Designing a minibinder against a cAMP-binding protein from Myxococcota

The surface this binder covers is a long helical face, rich in leucine and arginine, together with neighboring loops and strands. It belongs to a cAMP-binding protein from Myxococcota, and the sequence may be a single domain. All structures and effects on binding are computed, and none has been tested by experiment.

Target sequence: MEDLERALRTHPFLLDLHPDHLRFLISCAENVRFRRDEYLVREGQPEDKLYLLRQGTVSLESSGPGGDATVLETLGPGDVVGIARIAPAAAHLDCRAREGVLAFAFDNACLIQKMQEDPRLGYAVTRRLLERTYERLARARLQRLDVYR

The starting binder has 68 residues in three helices: MLSEEEEEKAFEEIKKEFQKARKDYDDDYNDGNGSFDSSKKFFKKFLIAAKLYARDNGDDDDFKFLFL

The two are predicted to dock like this:
């Protein structure tokens, strides 16, 4: 508990979260590990977890015609996977570990229940997810502008 | 494909939609009406705007990662 709480407190997604809210989230969280080429998320399957990446990198991939995967984005330590669960879209991409990955995994049903029971926690989490979604869009746009220049 | 000027204007609209979604979310919370369901509503509004931006740039598939 104390080791997990201390580790969670240092993740950028949870930075400055009220200690009481962090304590509520801990019961939904666990440490998980993925080996190279293991999938955190598979397209078409329910997203059951929100992942906060601690170590290693993952690829968000779209399967093309003929079975080749196209890497749309690469995420690393401090990034979040599973935003679609907060927005009601099903998983439309694969998320594959590019190397050994350590992450915090939050059970979505547990997390959603706690956010519904405590609107201040719900506000804190979902607002942070909205900010991260915008940051992904802005980063992708900048990369596109660099290619065209 | 949009010109440089057209793309810049389109992204400024996205920024405005993000700011509006954030403001509406903060207002809803401050009015005591905040909930997980209302949070999903503000997320959805922004994601719809982002999808339209991607379509207008001809790259719908490139922005699918926003949903994961």

Each design is compared with its parent, the best design so far. Mutations are always in the binder.

Problem 1. What does p.Lys15Val + p.Tyr53Gln + p.Phe67Trp, one mutation in each helix, do to the starting design?

Solution. It ranks far worse. In the parent, Lys15 lies against target Tyr134 and Tyr53 against target Leu137, while Phe67 only grazes the target. Shortening the first two may cost packing, but the variant cannot be placed reliably and the cause is uncertain.

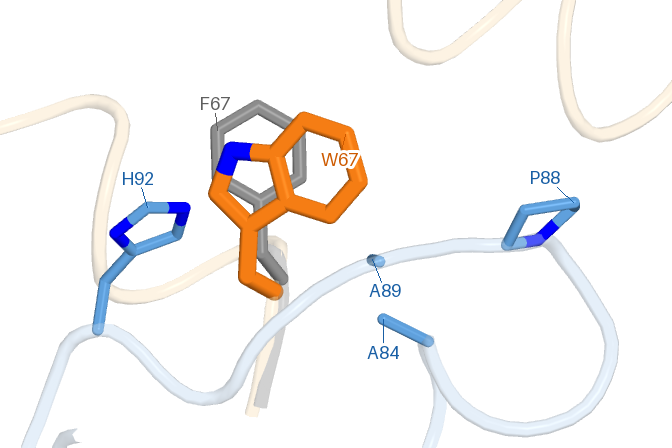
p.Phe67Trp near target Ala84, Pro88, Ala89 and His92, with the old side chain gray, the new one orange and target residues blue. Each close-up shows one of several predicted models, with close polar atoms joined by dashes; the text counts only contacts that most of the models share.

Problem 2. How does p.Asp26Met + p.Phe67Asp compare?

Solution. It is inferior by the score. Asp26 in helix 1 forms a hydrogen bond with target Tyr123 and a salt bridge with target Arg127, which methionine cannot reproduce. Asp67 also brings charge near a largely nonpolar patch. Either could matter, though no dependable binding geometry emerges.

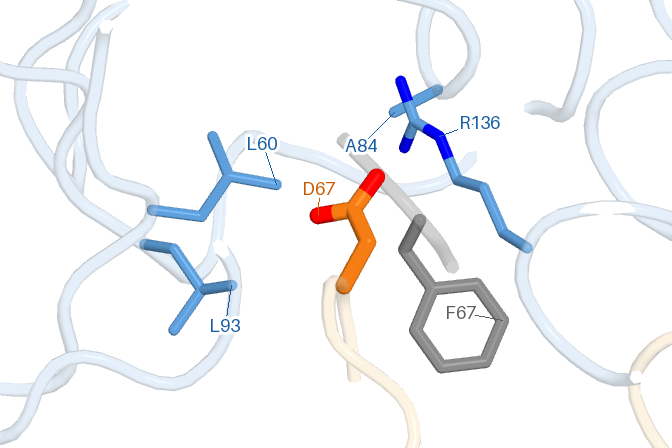
p.Phe67Asp overlaid on the parent's pose, with target Leu60, Ala84, Leu93 and Arg136.

Problem 3. What follows from p.Phe18Ile + p.Ser39Gln + p.Phe63Met?

Solution. The set is predicted to destabilize the complex greatly. It removes the Phe18 ring from target Leu130, Glu131 and Tyr134 and the Phe63 ring from target Leu137, Ala140 and Arg144, and enlarges the serine beside target Thr126. The variant's position is too uncertain to separate these effects.

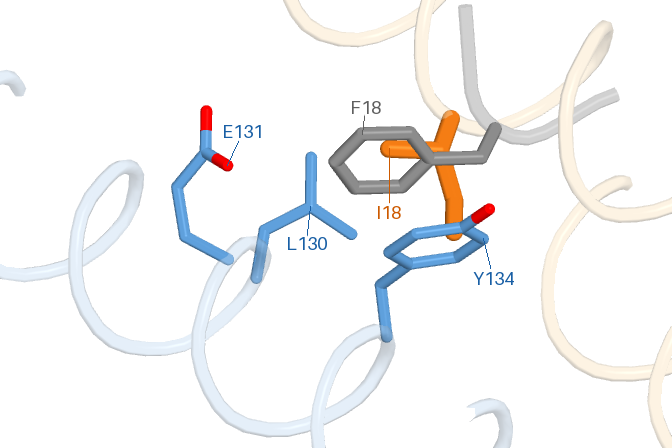
p.Phe18Ile overlaid on the parent's pose, with target Leu130, Glu131 and Tyr134.

Problem 4. Where does p.Phe18Tyr + p.Phe67Leu + p.Leu68Ala rank?

Solution. It ranks better and becomes the parent. Tyr18 keeps an aromatic ring against the same target residues. Leu67 settles against target Ala84 and His92, where phenylalanine made little contact. The terminal Ala68 covers less surface than leucine, but its backbone gains a hydrogen bond to target Arg136. A slimmer tail may seat more easily, although no single mutation can be credited.

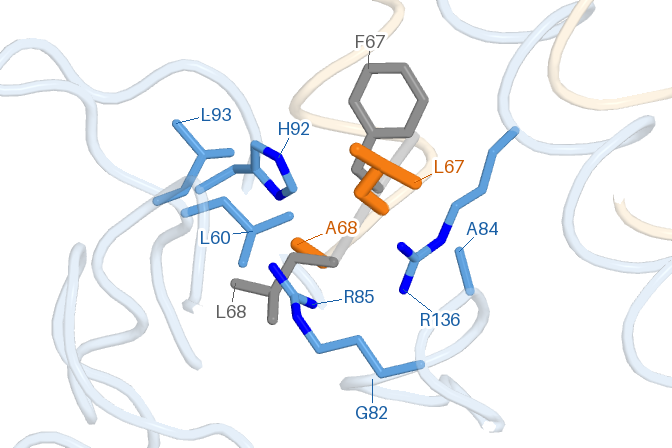
p.Leu68Ala and p.Phe67Leu among target Leu60, Gly82, Ala84, His92, Leu93 and Arg136.

Problem 5. What is the effect of p.Leu66Ile in helix 3?

Solution. It is predicted to stabilize the complex greatly, and is carried forward. Isoleucine touches target Thr133, Arg136 and Leu137, as leucine did, and adds a backbone hydrogen bond to that arginine. In helix 1, Ile14 now reaches target Tyr134, and Arg22 packs against target Arg127 and Leu130. Branching nearer the backbone may adjust how the whole binder sits.

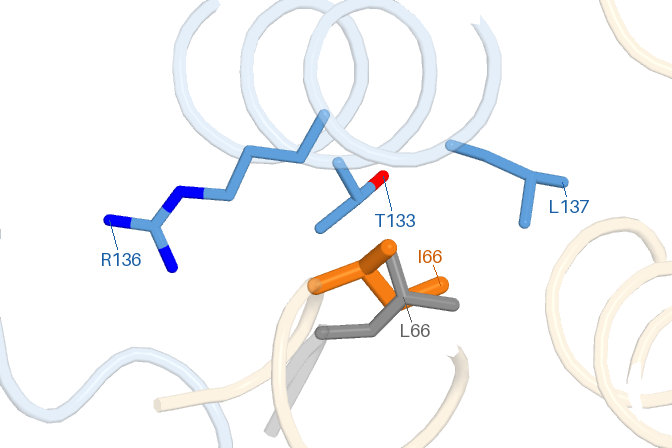
p.Leu66Ile beside target Thr133, Arg136 and Leu137.

Problem 6. How does p.Phe46Met in helix 2 fare?

Solution. The design is far inferior by the score. Phe46 rests on target Leu130 and Tyr134, whereas methionine meets target Thr133 instead. Binder Ile14 and Lys15 also lose their hold on the tyrosine. The broad, rigid ring seems to organize this patch in a way that a flexible nonpolar chain does not.

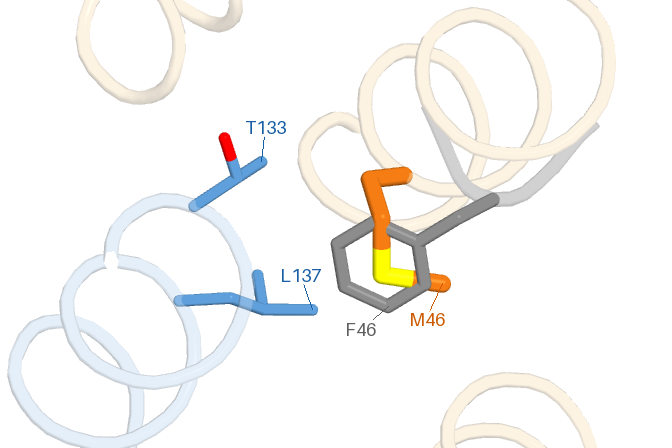
p.Phe46Met near target Thr133 and Leu137, with the parent overlaid on the new pose.

Problem 7. What happens with p.Ala21Tyr in helix 1?

Solution. It ranks far worse. Alanine just brushes target Leu130, and tyrosine finds no consistent partner. Binder Arg22 and Tyr25 both lose their packing on that leucine, suggesting that the added bulk disturbs the helix's fit.

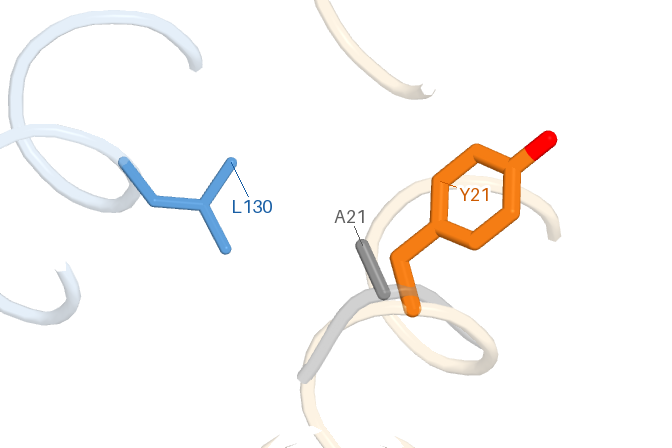
p.Ala21Tyr beside target Leu130.

Problem 8. How does p.Glu7Lys + p.Ala21Pro change the prediction?

Solution. Strong destabilization of the complex is predicted. Glu7 forms a salt bridge with target Arg141, while the positive Lys7 makes no lasting contact, and binder Glu8 takes up the arginine. Pro21 only skims the target and lacks the backbone hydrogen a helix needs. Both mutations are plausible causes.

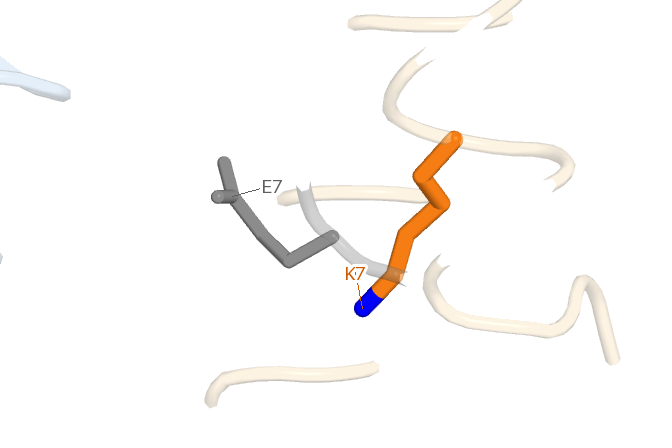
p.Glu7Lys with the parent overlaid on the new pose and no target residue near enough to draw.

Problem 9. What comes of p.Phe43Arg + p.Lys64Arg + p.Leu67Arg?

Solution. This design ranks far worse. Phe43 in helix 2 sits among target Ala87, Leu129, Leu130 and Thr133; arginine keeps only Leu130 of these and hydrogen-bonds to the target backbone at Ile83 and Ala84. Arg67 loses the backbone pairing that Leu67 has with those same residues. Arg64 gains a hydrogen bond to target Ser62, but charge in a mostly nonpolar site probably outweighs it.

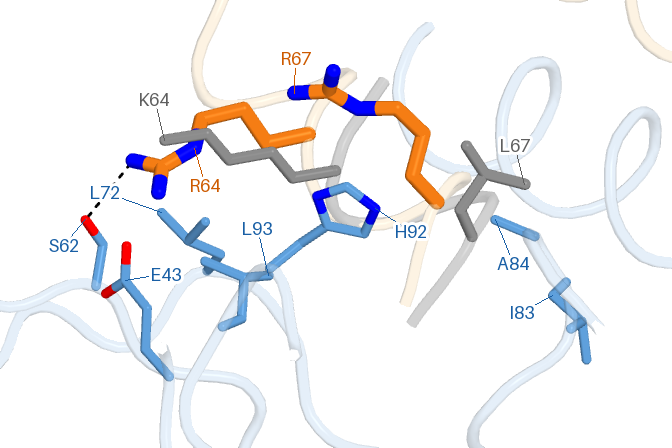
p.Leu67Arg and p.Lys64Arg near target Glu43, Ser62, Ile83, Ala84, His92 and Leu93.

Problem 10. How does p.Glu7Gln + p.Phe65His compare with the parent?

Solution. By the score, it is far inferior. Neutral Gln7 gives up the salt bridge to target Arg141. His65 in helix 3 gains a hydrogen bond to target Glu73 but loses phenylalanine's contact with target Leu60. The lost charge pair, the more polar ring, or both may be responsible.

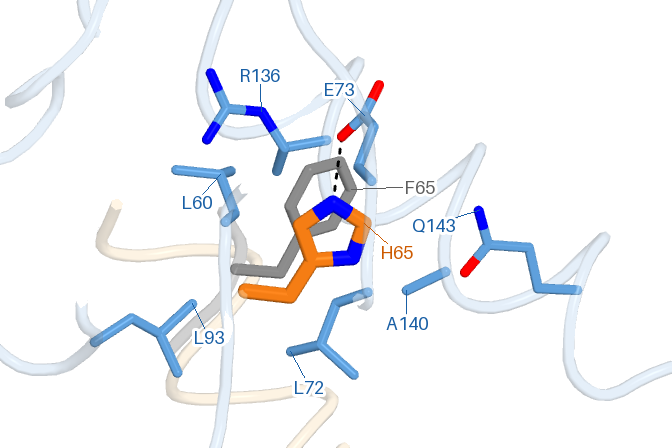
p.Phe65His among target Leu60, Glu73, Arg136 and Ala140.

Problem 11. What does the charge reversal p.Arg22Glu do?

Solution. It is predicted to destabilize the complex. Arg22 pairs with target Glu131 while lying near the like-charged target Arg127. Glutamate swaps the attraction and the repulsion, and no longer packs on target Leu130 or Glu131. With one charge pair traded for another, the shorter side chain's lost packing may be the cost.

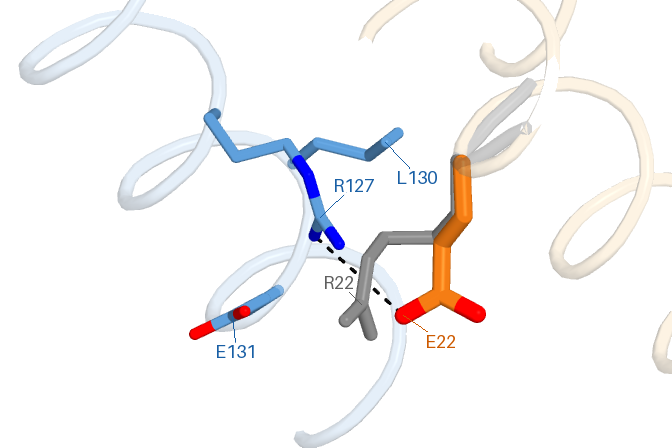
p.Arg22Glu with target Arg127, Leu130 and Glu131.

Problem 12. What is the result of p.Leu67Ala?

Solution. It ranks about level, and the parent stays. Alanine gives up leucine's packing on target Ala84, Ala89 and Ala91, yet keeps the backbone hydrogen bond with Ala84. The main chain here appears to matter more than side-chain size.

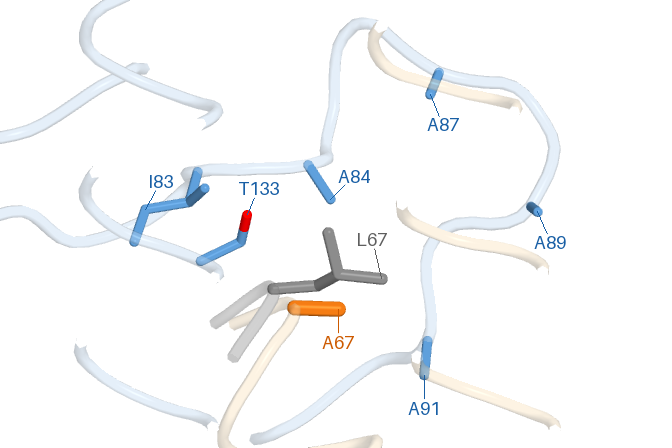
p.Leu67Ala near target Ile83, Ala84, Ala89 and Ala91.

Problem 13. Where does p.Tyr25Arg + p.Leu67Gln stand?

Solution. It ranks worse. Tyr25 in helix 1 lies across target Tyr123, Thr126, Arg127 and Leu130, whereas Arg25 scarcely reaches the tyrosine and adds positive charge near the arginine. Gln67 keeps the backbone bond to target Ala84. Since alanine is tolerated at 67, position 25 is the likelier cause, though glutamine's polarity may contribute.

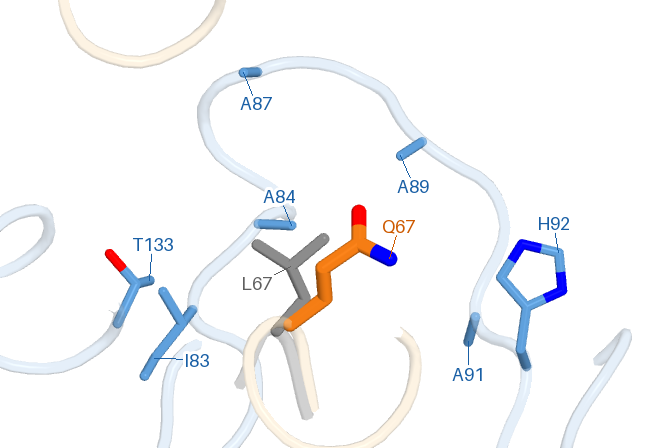
p.Leu67Gln near target Ile83, Ala84, Ala89 and Ala91.

Problem 14. How does p.Arg22Lys + p.Tyr25Gln fare?

Solution. It is superior by the score and becomes the parent. Lys22 keeps the packing on target Arg127 and Leu130 but drops the salt bridge with target Glu131. Gln25 touches only target Tyr123. Nearby, binder Ala21 now packs on target Leu130 and Phe43 on target Thr126. Smaller side chains may let the helices settle closer, but the contacts do not clearly explain the gain.

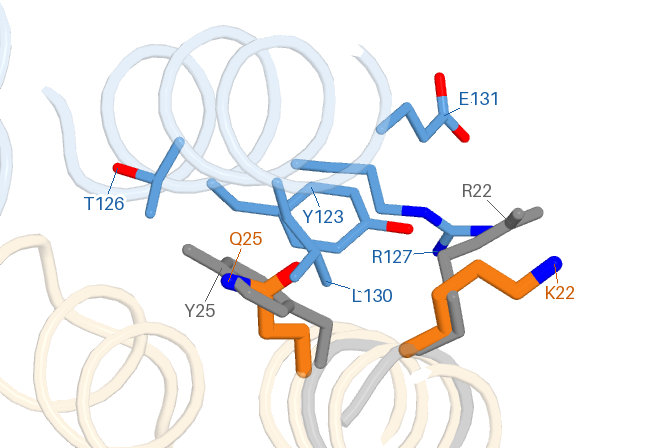
p.Tyr25Gln and p.Arg22Lys facing target Tyr123, Thr126, Arg127, Leu130 and Glu131.

Problem 15. What does p.Glu8Gln + p.Lys64Arg + p.Leu67Phe do?

Solution. The combination is predicted to destabilize the complex. Gln8 gains a hydrogen bond to target Arg141, and Arg64 gains a salt bridge with target Glu43 and hydrogen bonds to target Ser62 and His92. Phe67, however, loses the backbone pairing with target Ile83 and Ala84. The new polar contacts may fail to make up for a poorly seated tail.

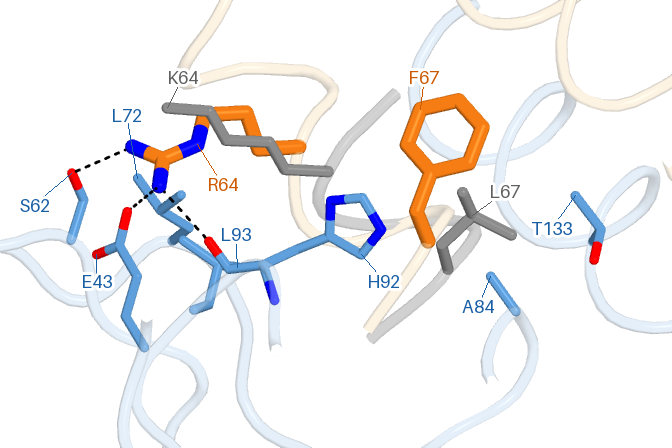
p.Leu67Phe and p.Lys64Arg near target Glu43, Ser62, Ala84, His92 and Leu93.

Problem 16. How does p.Gly34Val + p.Lys64Tyr compare?

Solution. It ranks worse. Val34, in the loop between helices 1 and 2, adds packing on target Pro119 and Tyr123. Tyr64 keeps target Leu93 and exchanges target Ala91 for His92. These contacts do not explain the decline; the loop may need glycine's flexibility.

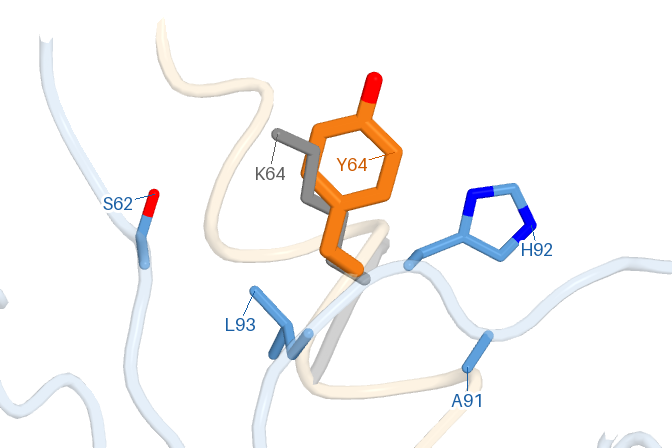
p.Lys64Tyr near target Ser62, Ala91, His92 and Leu93.

Problem 17. What follows from p.Asp61Asn + p.Asp62Leu + p.Phe65Ile in helix 3?

Solution. Predicted stability is essentially unchanged, so the parent stays. Asn61 still touches target Leu72. Leu62 replaces a salt bridge to target Arg144 with packing against it, and Ile65 trades target Leu60 for Leu72 while keeping its backbone bond to target Arg136. Gains and losses may cancel.

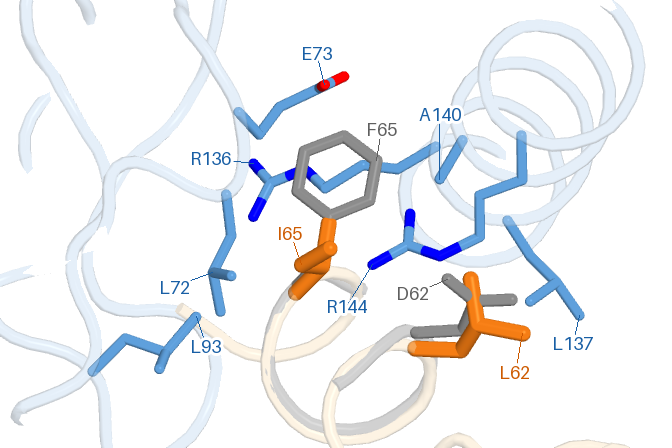
p.Phe65Ile and p.Asp62Leu among target Leu72, Glu73, Arg136, Ala140 and Arg144.

The best design overall comes from Problem 14 and ranks far better than the start, with a confidently predicted interface. It carries p.Phe18Tyr + p.Arg22Lys + p.Tyr25Gln + p.Leu66Ile + p.Phe67Leu + p.Leu68Ala.

Final sequence: MLSEEEEEKAFEEIKKEYQKAKKDQDDDYNDGNGSFDSSKKFFKKFLIAAKLYARDNGDDDDFKFILA

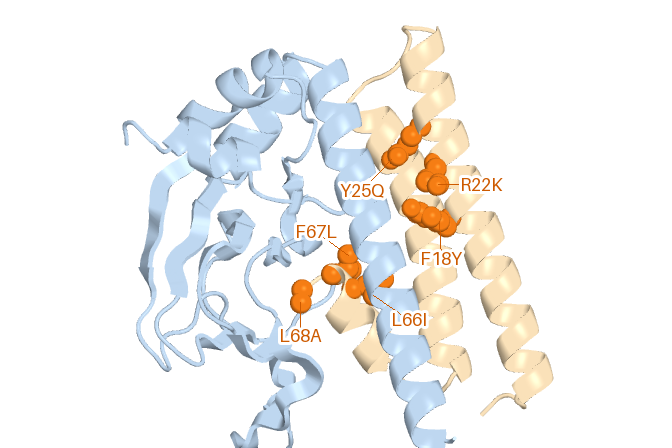
The final complex, with the target pale blue, the binder pale orange and side chains that differ from the start as orange spheres.

The predictions favor a binder that covers the target's helical face from Leu129 to Leu137 with nonpolar side chains. Binder Phe11, Tyr18, Phe43 and Phe46 supply the rings, with the clearest evidence for Phe46, and isoleucine is strongly preferred to leucine at 66. Further along, binder Phe36 covers target Ile112 and Met115.

In the tail, the predictions favor backbone hydrogen bonds to target Ile83, Ala84 and Arg136, with leucine or alanine at binder position 67 and a hydrophobic residue at 65. In helix 1 they favor alanine at 21, and lysine at 22 paired with glutamine at 25. Binder Glu7 and Asp26, which meet target Arg141 and Arg127, appear worth keeping, though they are only tested alongside other mutations.

The predictions argue against tyrosine at 21, glutamate at 22 and methionine at 46. Less certainly, they disfavor proline at 21, arginine at 25 or 43, replacing Lys64, and aromatic or charged residues at 67. New polar contacts alone are no guarantee of a better rank if packing or backbone pairing is lost.